# A nanobody against acetoacetyl-CoA reductase

The target was acetoacetyl-CoA reductase from Pseudomonadota, possibly a single domain of it.

Target sequence: MSKNALVTGAKGGIGSSITKGLVDAGYRVIATYYPSGEAKAKEWFKENNYSEDQVRLFPLDVTDAAYCQEALATLLQEEGNIDVLVNNAGITRDTTFKRMTKDQWDEVITTNLNSLFNVTQPLFAAMCERGNARIINISSVNGLKGQFGQANYSAAKAGMIGFTKAWQQKVRVLA

Starting nanobody, numbered sequentially like the target: EVQLVESGGGLVQAGGSLRLSCVASGIDLGDFLNAWYRQPPGNERDWVATILGDLTFYADSVKGRFTVSRDNAKNTLYLQMNSLEPEDTATYYCWDALDNIWGQGTLVTVSS

Computed backbone of the complex, before any changes:
Amino acid sequence: MSKNALVTGAKGGIGSSITKGLVDAGYRVIATYYPSGEAKAKEWFKENNYSEDQVRLFPLDVTDAAYCQEALATLLQEEGNIDVLVNNAGITRDTTFKRMTKDQWDEVITTNLNSLFNVTQPLFAAMCERGNARIINISSVNGLKGQFGQANYSAAKAGMIGFTKAWQQKVRVLA
Amino acid sequence: EVQLVESGGGLVQAGGSLRLSCVASGIDLGDFLNAWYRQPPGNERDWVATILGDLTFYADSVKGRFTVSRDNAKNTLYLQMNSLEPEDTATYYCWDALDNIWGQGTLVTVSS
């Protein structure tokens, strides 16, 4: 059947570039957006002139494990396979460590690191059964920001790298 | 400075071959998604070939004639172009999806 790719956080920056590249290469891309962002996701879909054969918009809160479990199980039933998973969803909450609030810490860790489990775990068994699947974890949205005391971002990035090495999956880490 | 630099273009007779190179500096191409596109004179930029890890994909118009490859030790993306046709005449661009960076292009002219 068709080759399917799931790209989390698809509509901005690196996500848009990845989606374009996968669509051009013949993948049908399931492009996720945070559930409250449906209007902006639809606008992005139209601006890029995608067809529904090329891109499926899919609401996914990567920070909510129970949500991800249920939503991704449904997605697998409907699509049958995911050949490429790109874990790209991420945020920054930049501030000095001295002024960093617990919320700024937790939001980054939850979105950038915990989401790897939440999204990958429900898909992992099915992707392993396919035998030629790829999981790509995008560890840097802007690599330079983590180098200037963005402790929350740097911690999540280091965790993502460790996670990737544990499972020996192909990952491009941006410096 | 981050850049992609294409080379290897030129004038070639129909049926001939060329190998294009794209050297990356300031970034590491790695094993993710890189691609070749081309822009024929007076036309829009068209997708040609993609490499994703060890997987390769080709536009129908070049399938069987072109081969994309990547040498990570040299940080270089290649496009081997065989059995060239006048319709292959274009400026060829390499692209890195992760950083969304294009090269400046290398012109390929295929004469009949």
């Amino acid at each position: 059947m068709s080759k399917n790719a799931l790209v989390t956080g698809a509509k901005g920056g690196i996500g848009s570039s990845i989606t374009k590249g996968l669509v051009d290469a013949g993948y049908r891309v399931i492009a996720t957006y945070y559930p409250s962002g449906e209007a902006k996701a639809k606008e992005w879909f139209k601006e890029n002139n995608y067809s529904e054969d090329q891109v499926r918009l899919f609401p996914l809160d990567v920070t909510d494990a129970a949500y991800c479990q249920e939503a991704l199980a449904t997605l697998l039933q409907e699509e049958g396979n995911i050949d490429v998973l790109v874990n790209n969803a991420g945020i920054t909450r930049d501030t000095t460590f001295k002024r960093m609030t617990k919320d700024q810490w937790d939001e980054v860790i939850t979105t950038n690191l915990n989401s790897l489990f939440n999204v990958t775990q429900p898909l992992f068994a099915a992707m392993c059964e396919r035998g030629n699947a790829r999981i790509i974890n995008i560890s840097s949205v802007n690599g330079l920001k983590g180098q200037f005391g963005q402790a929350n971002y740097s911690a999540a990035k280091a965790g993502m790298i460790g996670f990737t090495k544990a499972w020996q999956q192909k990952v491009r880490v941006l410096a | 400075e981050v850049q992609l630099v294409e080379s290897g273009g030129g004038l070639v007779q129909a049926g001939g071959s060329l190998r294009l190179s794209c050297v990356a500096s300031g970034i590491d191409l790695g094993d993710f998604l890189n691609a070749w596109y081309r822009q024929p004179p007076g036309n829009e930029r068209d997708w040609v070939a993609t490499i994703l890890g060890d997987l390769t994909f080709y536009a129908d118009s070049v399938k069987g004639r072109f081969t994309v490859s990547r040498d990570n030790a040299k940080n270089t993306l290649y496009l081997q172009m065989n059995s060239l046709e006048p319709e292959d005449t274009a400026t060829y661009y390499c692209w890195d999806a992760l950083d969304n960076i294009w090269g400046q292009g290398t012109l390929v002219t295929v004469s009949s």

All structures and effects described here are unverified predictions from a structural model, not measurements.

## The CDR2 loop and its neighbors

The first mutant combined p.Ile27Asp and p.Leu55Trp, and the predicted effect on binding was detrimental. Binder position 27, in CDR1, made no lasting target contact with either side chain. In CDR2, Leu55 had only grazed target Tyr27 and Arg134, whereas the large tryptophan lay against both and reached target Val84, Asn132 and Ala133. The added contact did not explain the loss, and the starting design remained the template, the best design so far and the basis of each new mutant.

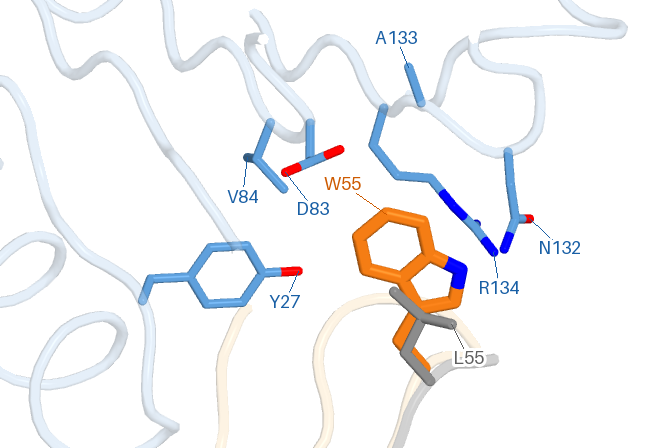
The p.Leu55Trp site near target Tyr27, Val84, Asn132 and Arg134, with the old side chain gray, the new one orange and target residues blue. Throughout, dashed lines are the polar contacts of just the one model drawn; the description keeps to bonds found in a majority of the models.

Next to the template, the mutant with p.Phe32Leu and p.Asp54Gln was predicted to bind far worse, and it could not be placed reliably on the target. Phe32 in CDR1 had rested against target Ile18, Ile136 and Ile138, while Asp54 in CDR2 had formed a salt bridge with target Arg134. Leucine offers less nonpolar surface than phenylalanine, and glutamine has no charge to pair with arginine, so either mutation could have been responsible.

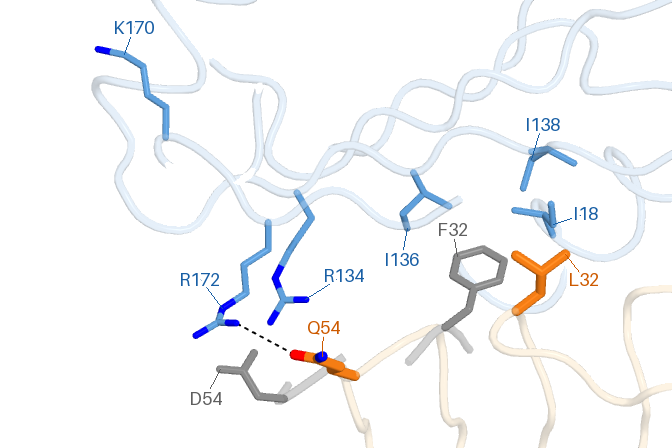
The p.Phe32Leu and p.Asp54Gln sites with target Ile18, Arg134, Ile136 and Ile138.

When p.Asp54Glu and p.Asn100Gln were assessed, the binder fell far below the template in the prediction, again without a dependable docking position. Each mutation kept a functional group but added one methylene to the side chain. The extra length may have disturbed the salt bridge to target Arg134, or the contact that CDR3 residue Asn100 had made with target Ser17.

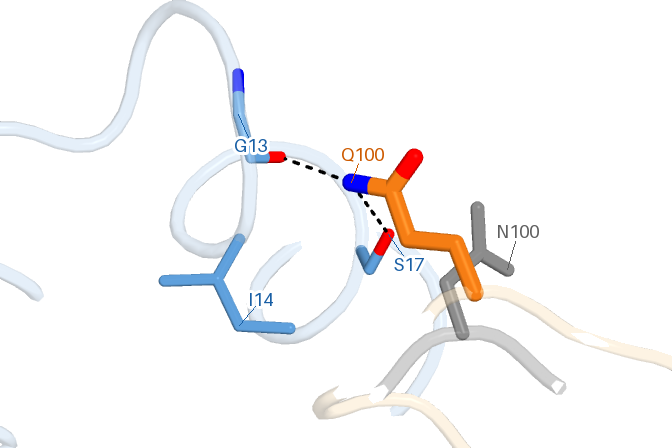
The p.Asn100Gln site beside target Gly13, Ile14 and Ser17.

## The target helix and the surface around target Tyr27

When p.Phe57Val and p.Leu98Gln were modeled, the complex was stabilized. Phe57 in CDR2 had lain against target Lys3, Ala25 and Tyr27, which the smaller valine only brushed. In CDR3, Leu98 had contacted target Ile138, whereas Gln98 lightly touched target Ile14 and Ser140.

Elsewhere, binder Asp31 gained contact with target Leu174, binder Phe32 lost target Ile18, and binder Thr50 lost target Ala25. These mostly lighter contacts offered no clear reason for the improvement. Both mutations entered the template.

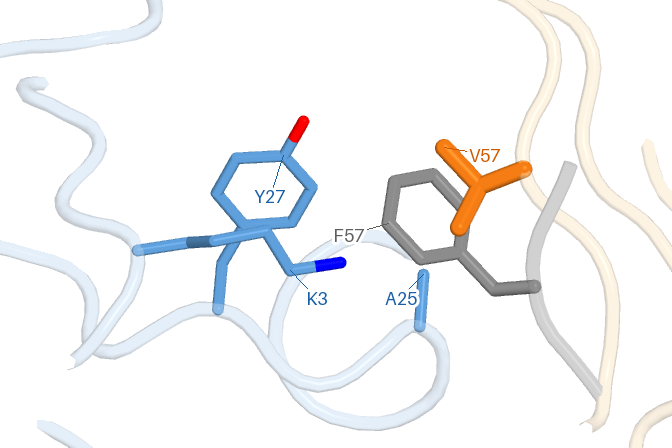
The p.Phe57Val site facing target Lys3, Ala25 and Tyr27.

The computed effect of p.Leu33Met with p.Asn100Ser on binding was roughly neutral. Leu33 in CDR1 had sat against Gly21 and Leu22 of the target helix, and the longer, flexible methionine also reached target Ile18. Ser100 skimmed target Ser17 just as Asn100 had, while binder Asp31 lost its contact with target Leu174. Both side chains appeared to be tolerated, but neither was kept.

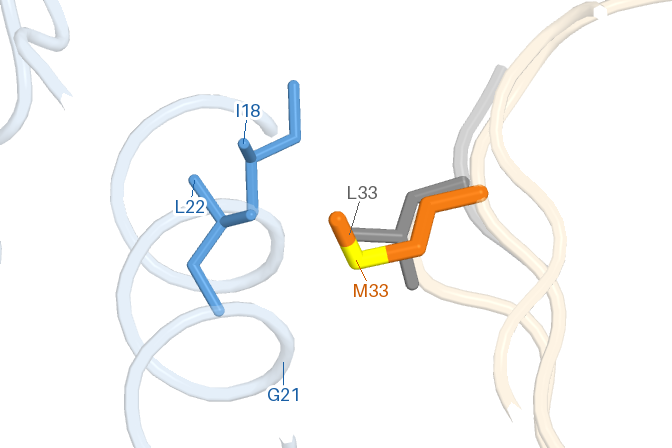
The p.Leu33Met site against target Ile18, Gly21 and Leu22.

Compared with the template, the mutant carrying p.Leu33Val and p.Asn100Asp was expected to bind much more poorly, and no trustworthy complex emerged. Valine is shorter than leucine and branches close to the backbone, so it may have failed to reach target Gly21 and Leu22. Aspartate also introduced a negative charge where the binder had lightly touched target Ser17. The two effects could not be separated.

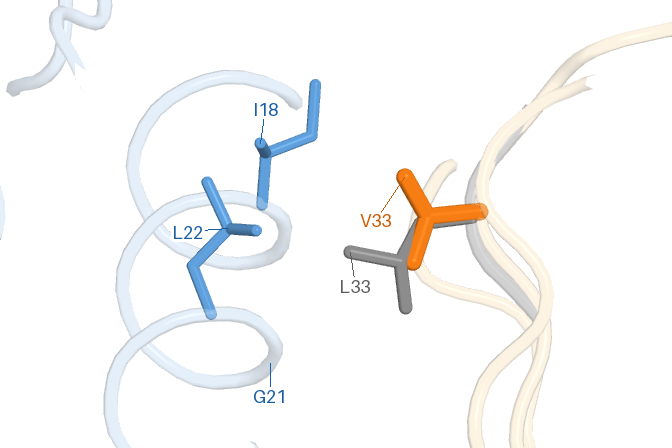
The p.Leu33Val mutant laid onto the template's pose, with target Ile18, Gly21 and Leu22.

Assessed with p.Asp31Asn and p.Val57His, the binder was predicted to outperform the template. Asp31 in CDR1 had leaned on target Leu174, whereas neutral Asn31 just touched target Ile136. His57 replaced the faint contacts of valine with closer ones to target Lys3, Ala25 and Tyr27, and it formed hydrogen bonds to that lysine and tyrosine. Binder Thr50 also regained target Ala25.

A ring with polar nitrogens plausibly suited this partly polar surface, although removing a charge beside nonpolar target residues could also have helped. Both mutations were carried forward.

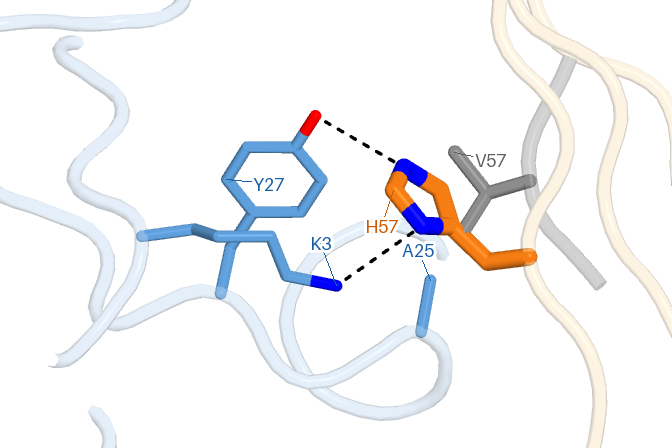
The p.Val57His site with target Lys3, Ala25 and Tyr27.

Modeling p.His57Arg together with p.Ala97Glu greatly destabilized the complex and left its arrangement uncertain. Arginine brought a positive charge to the site where His57 had hydrogen-bonded to target Lys3 and Tyr27, possibly repelling the lysine. Ala97 in CDR3 had sat close to the helix, with a backbone hydrogen bond to target Ser17 and a contact with target Ile18. A long, charged glutamate may not have fitted there.

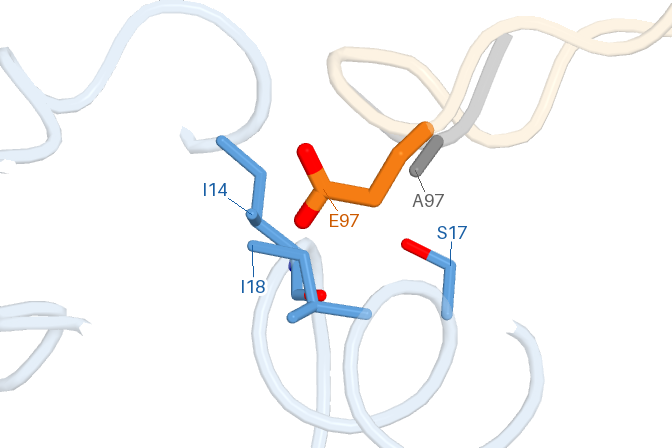
The p.Ala97Glu mutant superimposed on the template's pose, near target Ile14, Ser17 and Ile18.

For p.His57Val with p.Asp99Asn, the predicted effect on binding was about neutral. Valine gave up the hydrogen bonds of histidine and only grazed target Ala25 and Tyr27, while CDR3 position 99 had no persistent target contact before or after. Binder Thr50 lost target Ala25, but binder Asp54 and Gln98 came to rest against target Arg172 and Ile14, respectively. The His57 hydrogen bonds therefore seemed dispensable, at least alongside Asn99, which cautioned against crediting histidine alone for the earlier gain. The template kept His57 and Asp99.

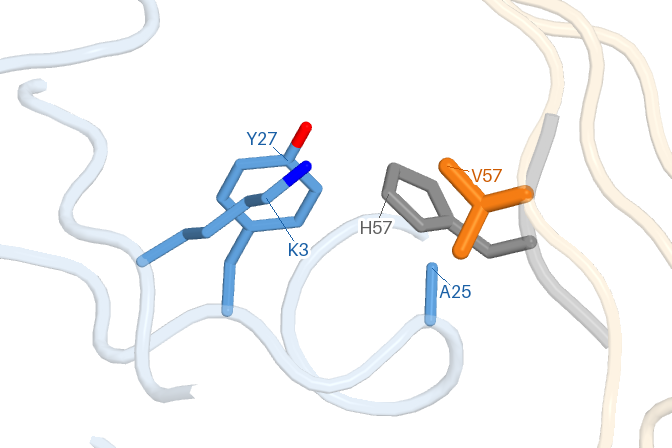
The p.His57Val site opposite target Lys3, Ala25 and Tyr27.

Next to the template, the mutant with p.Leu55Asn and p.Asp99Glu bound far worse in the model. Leu55 had by now settled against target Arg134, whereas Asn55 made only glancing contact with that arginine and target Tyr27. Position 99 still had no stable partner on the target. Leucine may have fitted the arginine's hydrocarbon stem better than polar asparagine, but this small change in contact hardly explained so large a drop.

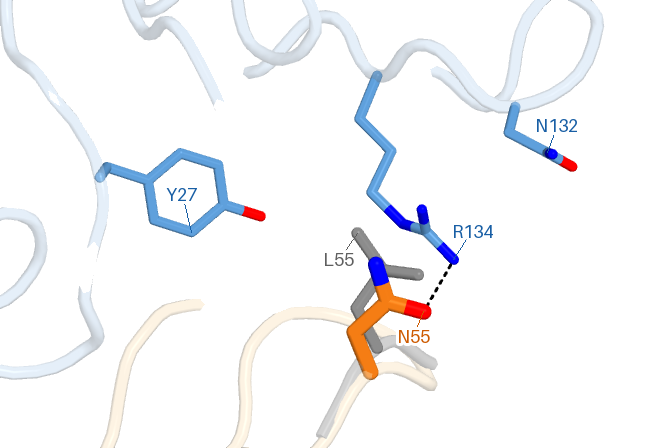
The p.Leu55Asn site near target Tyr27, Asn132 and Arg134.

Assessment of p.Leu33Asp with p.Asn100Leu gave a binder predicted to underperform the template severely, with no credible binding position. Aspartate put a charge where Leu33 had covered target Gly21 and Leu22, and burying a carboxylate without a partner is generally costly. Leucine, meanwhile, replaced the polar Asn100 that had lain against target Ser17. Either mismatch could have contributed.

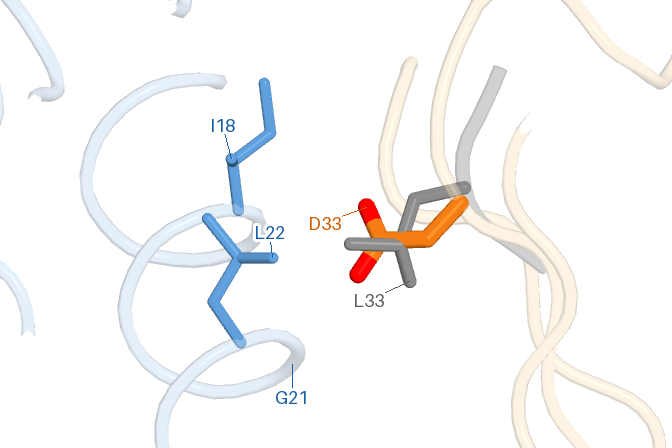
The p.Leu33Asp mutant overlaid on the template's pose, with target Ile18, Gly21 and Leu22.

## The nonpolar patch and its rim

With p.Leu33Met and p.Gly53Val in the model, the complex was stabilized. Met33 again added target Ile18 to the contacts with target Gly21 and Leu22. Gly53 in CDR2 had made no lasting contact, whereas Val53 placed a nonpolar side chain against target Ile136. Binder Asp54 gained close contact with target Arg172, and binder Ala97 lost target Ile18.

Fuller coverage of the nonpolar patch was a plausible explanation. The earlier neutral result with methionine pointed toward Val53, but Ser100 had accompanied that mutant, so the credit remained uncertain. Both mutations joined the template.

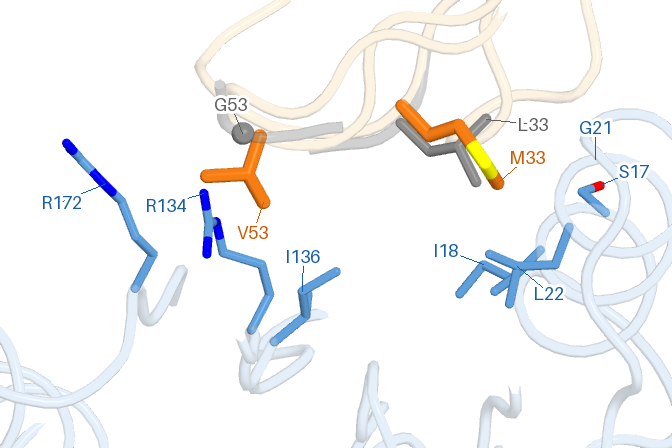
The p.Leu33Met and p.Gly53Val sites with target Ile18, Gly21, Leu22 and Ile136.

The modeled effect of p.Phe32Val and p.Met33Gln on binding was strongly detrimental. Val32 still contacted target Ile18 and Ile136 but no longer reached target Ile138. Gln33 stayed against target Gly21 and exchanged the nonpolar contacts of methionine for hydrogen bonds to the backbone of target Ile18 and Leu22. Those bonds apparently could not compensate for reduced hydrophobic coverage across the two positions.

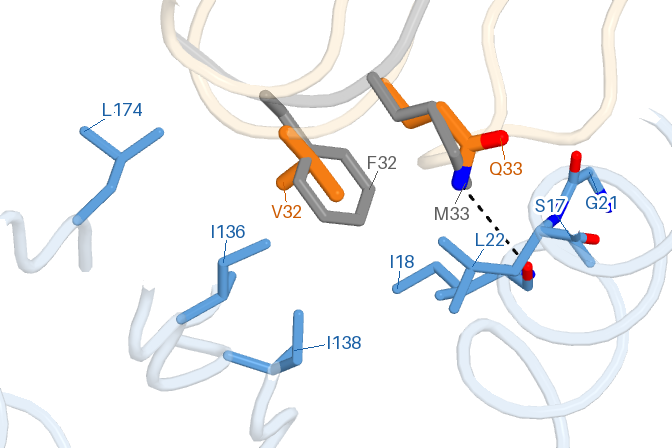
The p.Phe32Val and p.Met33Gln sites facing target Ile18, Gly21, Leu22, Ile136 and Ile138.

The mutant with p.Asp28Leu and p.Gln98Leu was predicted to bind about as well as the template. CDR1 position 28 had no consistent target contact in either form. Leu98 recovered its original contact with target Ile138, replacing the light touch of glutamine on target Ile14 and Ser140. Position 98 thus seemed to accept either side chain, and the template was unchanged.

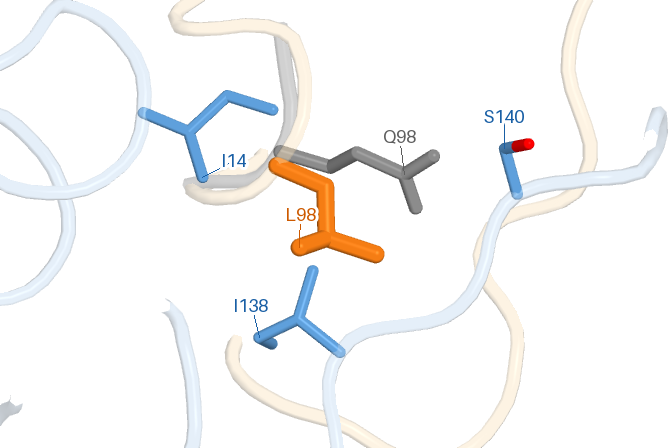
The p.Gln98Leu site among target Ile14, Ile138 and Ser140.

When p.Asn31Phe and p.Trp95Pro were assessed, the binder performed far worse than the template in the prediction, and its placement became unreliable. Asn31 had only brushed target Leu174 in this template, and phenylalanine added considerable bulk there. Trp95 in CDR3 had covered Ser17 and Gly21 of the target helix, where glycine leaves room for a broad ring. Proline removed that ring and may also have distorted the binder's backbone, making it a likely but unproven cause.

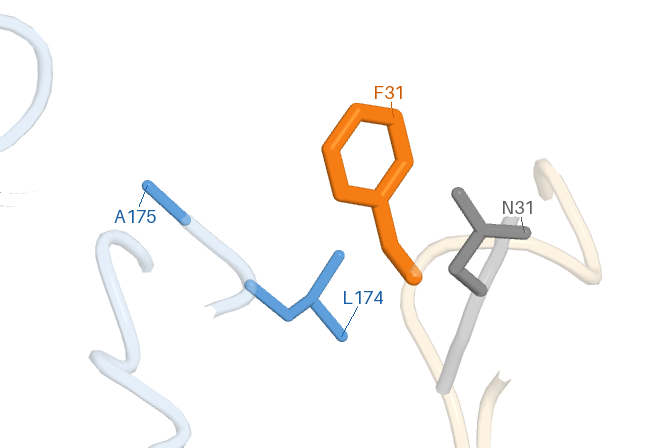
The p.Asn31Phe mutant laid onto the template's pose, beside target Leu174 and Ala175.

When p.Met33Leu and p.Asp54Tyr were modeled, the complex was markedly destabilized. Leu33 retained target Ile18 and Gly21 but lost target Leu22. Asp54 had formed salt bridges with target Arg134 and Arg172, whereas uncharged tyrosine merely rested against the latter. Since leucine had served at position 33 in earlier templates, the lost charge pairing was the more plausible explanation.

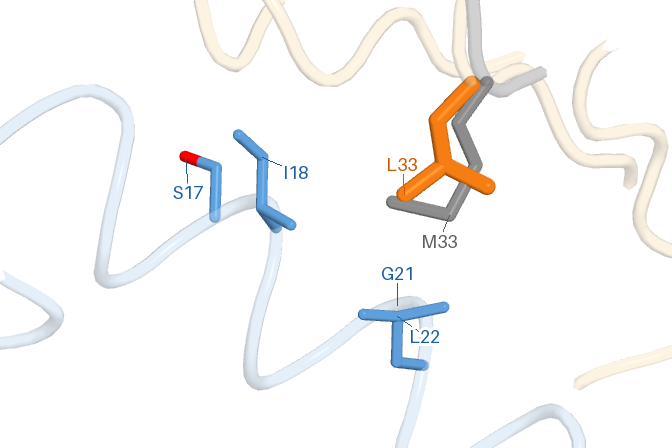
The p.Met33Leu site against target Ser17, Ile18, Gly21 and Leu22.

The predicted effect of p.Met33Trp with p.His57Asn was highly unfavorable, and the model found no convincing way to dock the mutant. Rigid, bulky tryptophan may have crowded the space that methionine filled against target Ile18, Gly21 and Leu22. Asparagine removed the ring that had met target Lys3, Ala25 and Tyr27. Valine had been tolerated at position 57 without a ring, so crowding at position 33 seemed the likelier cause.

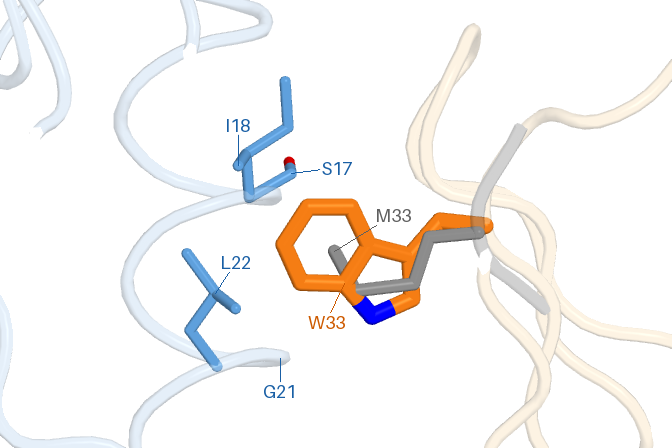
The p.Met33Trp site with target Ser17, Ile18, Gly21 and Leu22.

Relative to the template, the mutant with p.Asp54Glu and p.Leu55Pro was predicted to bind worse. Glu54 preserved the salt bridges to target Arg134 and Arg172, while Pro55 only skimmed the Arg134 that leucine had lain against. Binder Leu52 gained target Leu22 and lost target Val84. The longer acid or the constrained proline may have shifted CDR2, and keeping the charge pairs was not enough to maintain predicted binding. Neither mutation was adopted.

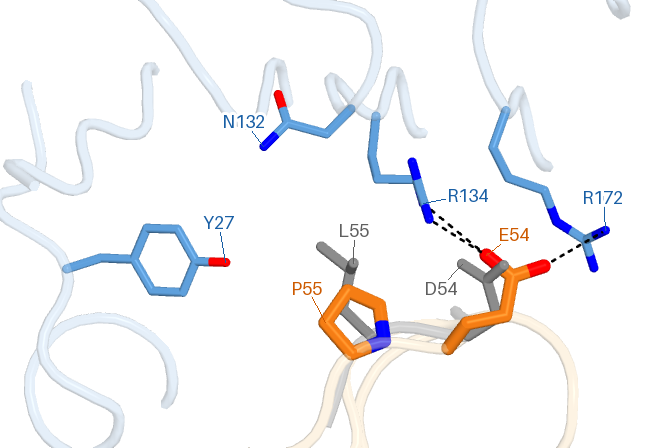
The p.Asp54Glu and p.Leu55Pro sites near target Tyr27, Asn132, Arg134 and Arg172.

## The complete interface

The best design was the template established by p.Leu33Met and p.Gly53Val. Relative to the start, it also carried p.Asp31Asn, p.Phe57His and p.Leu98Gln. It was predicted to bind far better than the starting nanobody, with a confidently modeled interface.

Final sequence: EVQLVESGGGLVQAGGSLRLSCVASGIDLGNFMNAWYRQPPGNERDWVATILVDLTHYADSVKGRFTVSRDNAKNTLYLQMNSLEPEDTATYYCWDAQDNIWGQGTLVTVSS

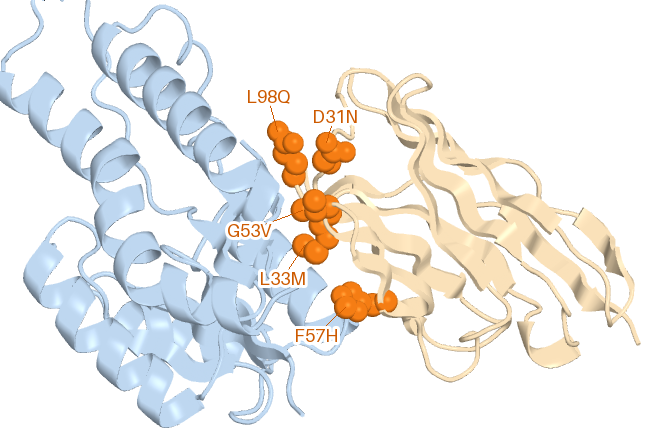
The whole final complex, with the target pale blue, the binder pale orange and side chains that differ from the start as orange spheres.

The predictions favored nonpolar coverage of the target's helix and neighboring patch. Binder Phe32 supplied an aromatic ring for target Ile18, Ile136 and Ile138, and Met33 a flexible chain for target Ile18, Gly21 and Leu22. Binder Leu52 contacted target Tyr27, Val84 and Ile136, with Val53 also covering that isoleucine. Along the target helix, binder Trp95 lay over Ser17 and Gly21, and small Ala97 made a backbone hydrogen bond to Ser17. Framework residues Tyr37, Trp47 and CDR2 residue Thr50 together met target Asp24 and Ala25.

At the rim, the predictions favored a short acid at binder position 54 for target Arg134 and Arg172, with leucine beside it at 55. Histidine at 57 suited target Lys3 and Tyr27, although valine was tolerated, and position 98 accepted glutamine or leucine.

Because mutations always came in pairs, the warnings remained inferences. The predictions disfavored shrinking binder Phe32, placing short, polar or very bulky residues at 33, removing the charge at 54, and replacing Leu55 or Trp95. They also argued against arginine at 57, glutamate at 97, and glutamine, aspartate or leucine at 100.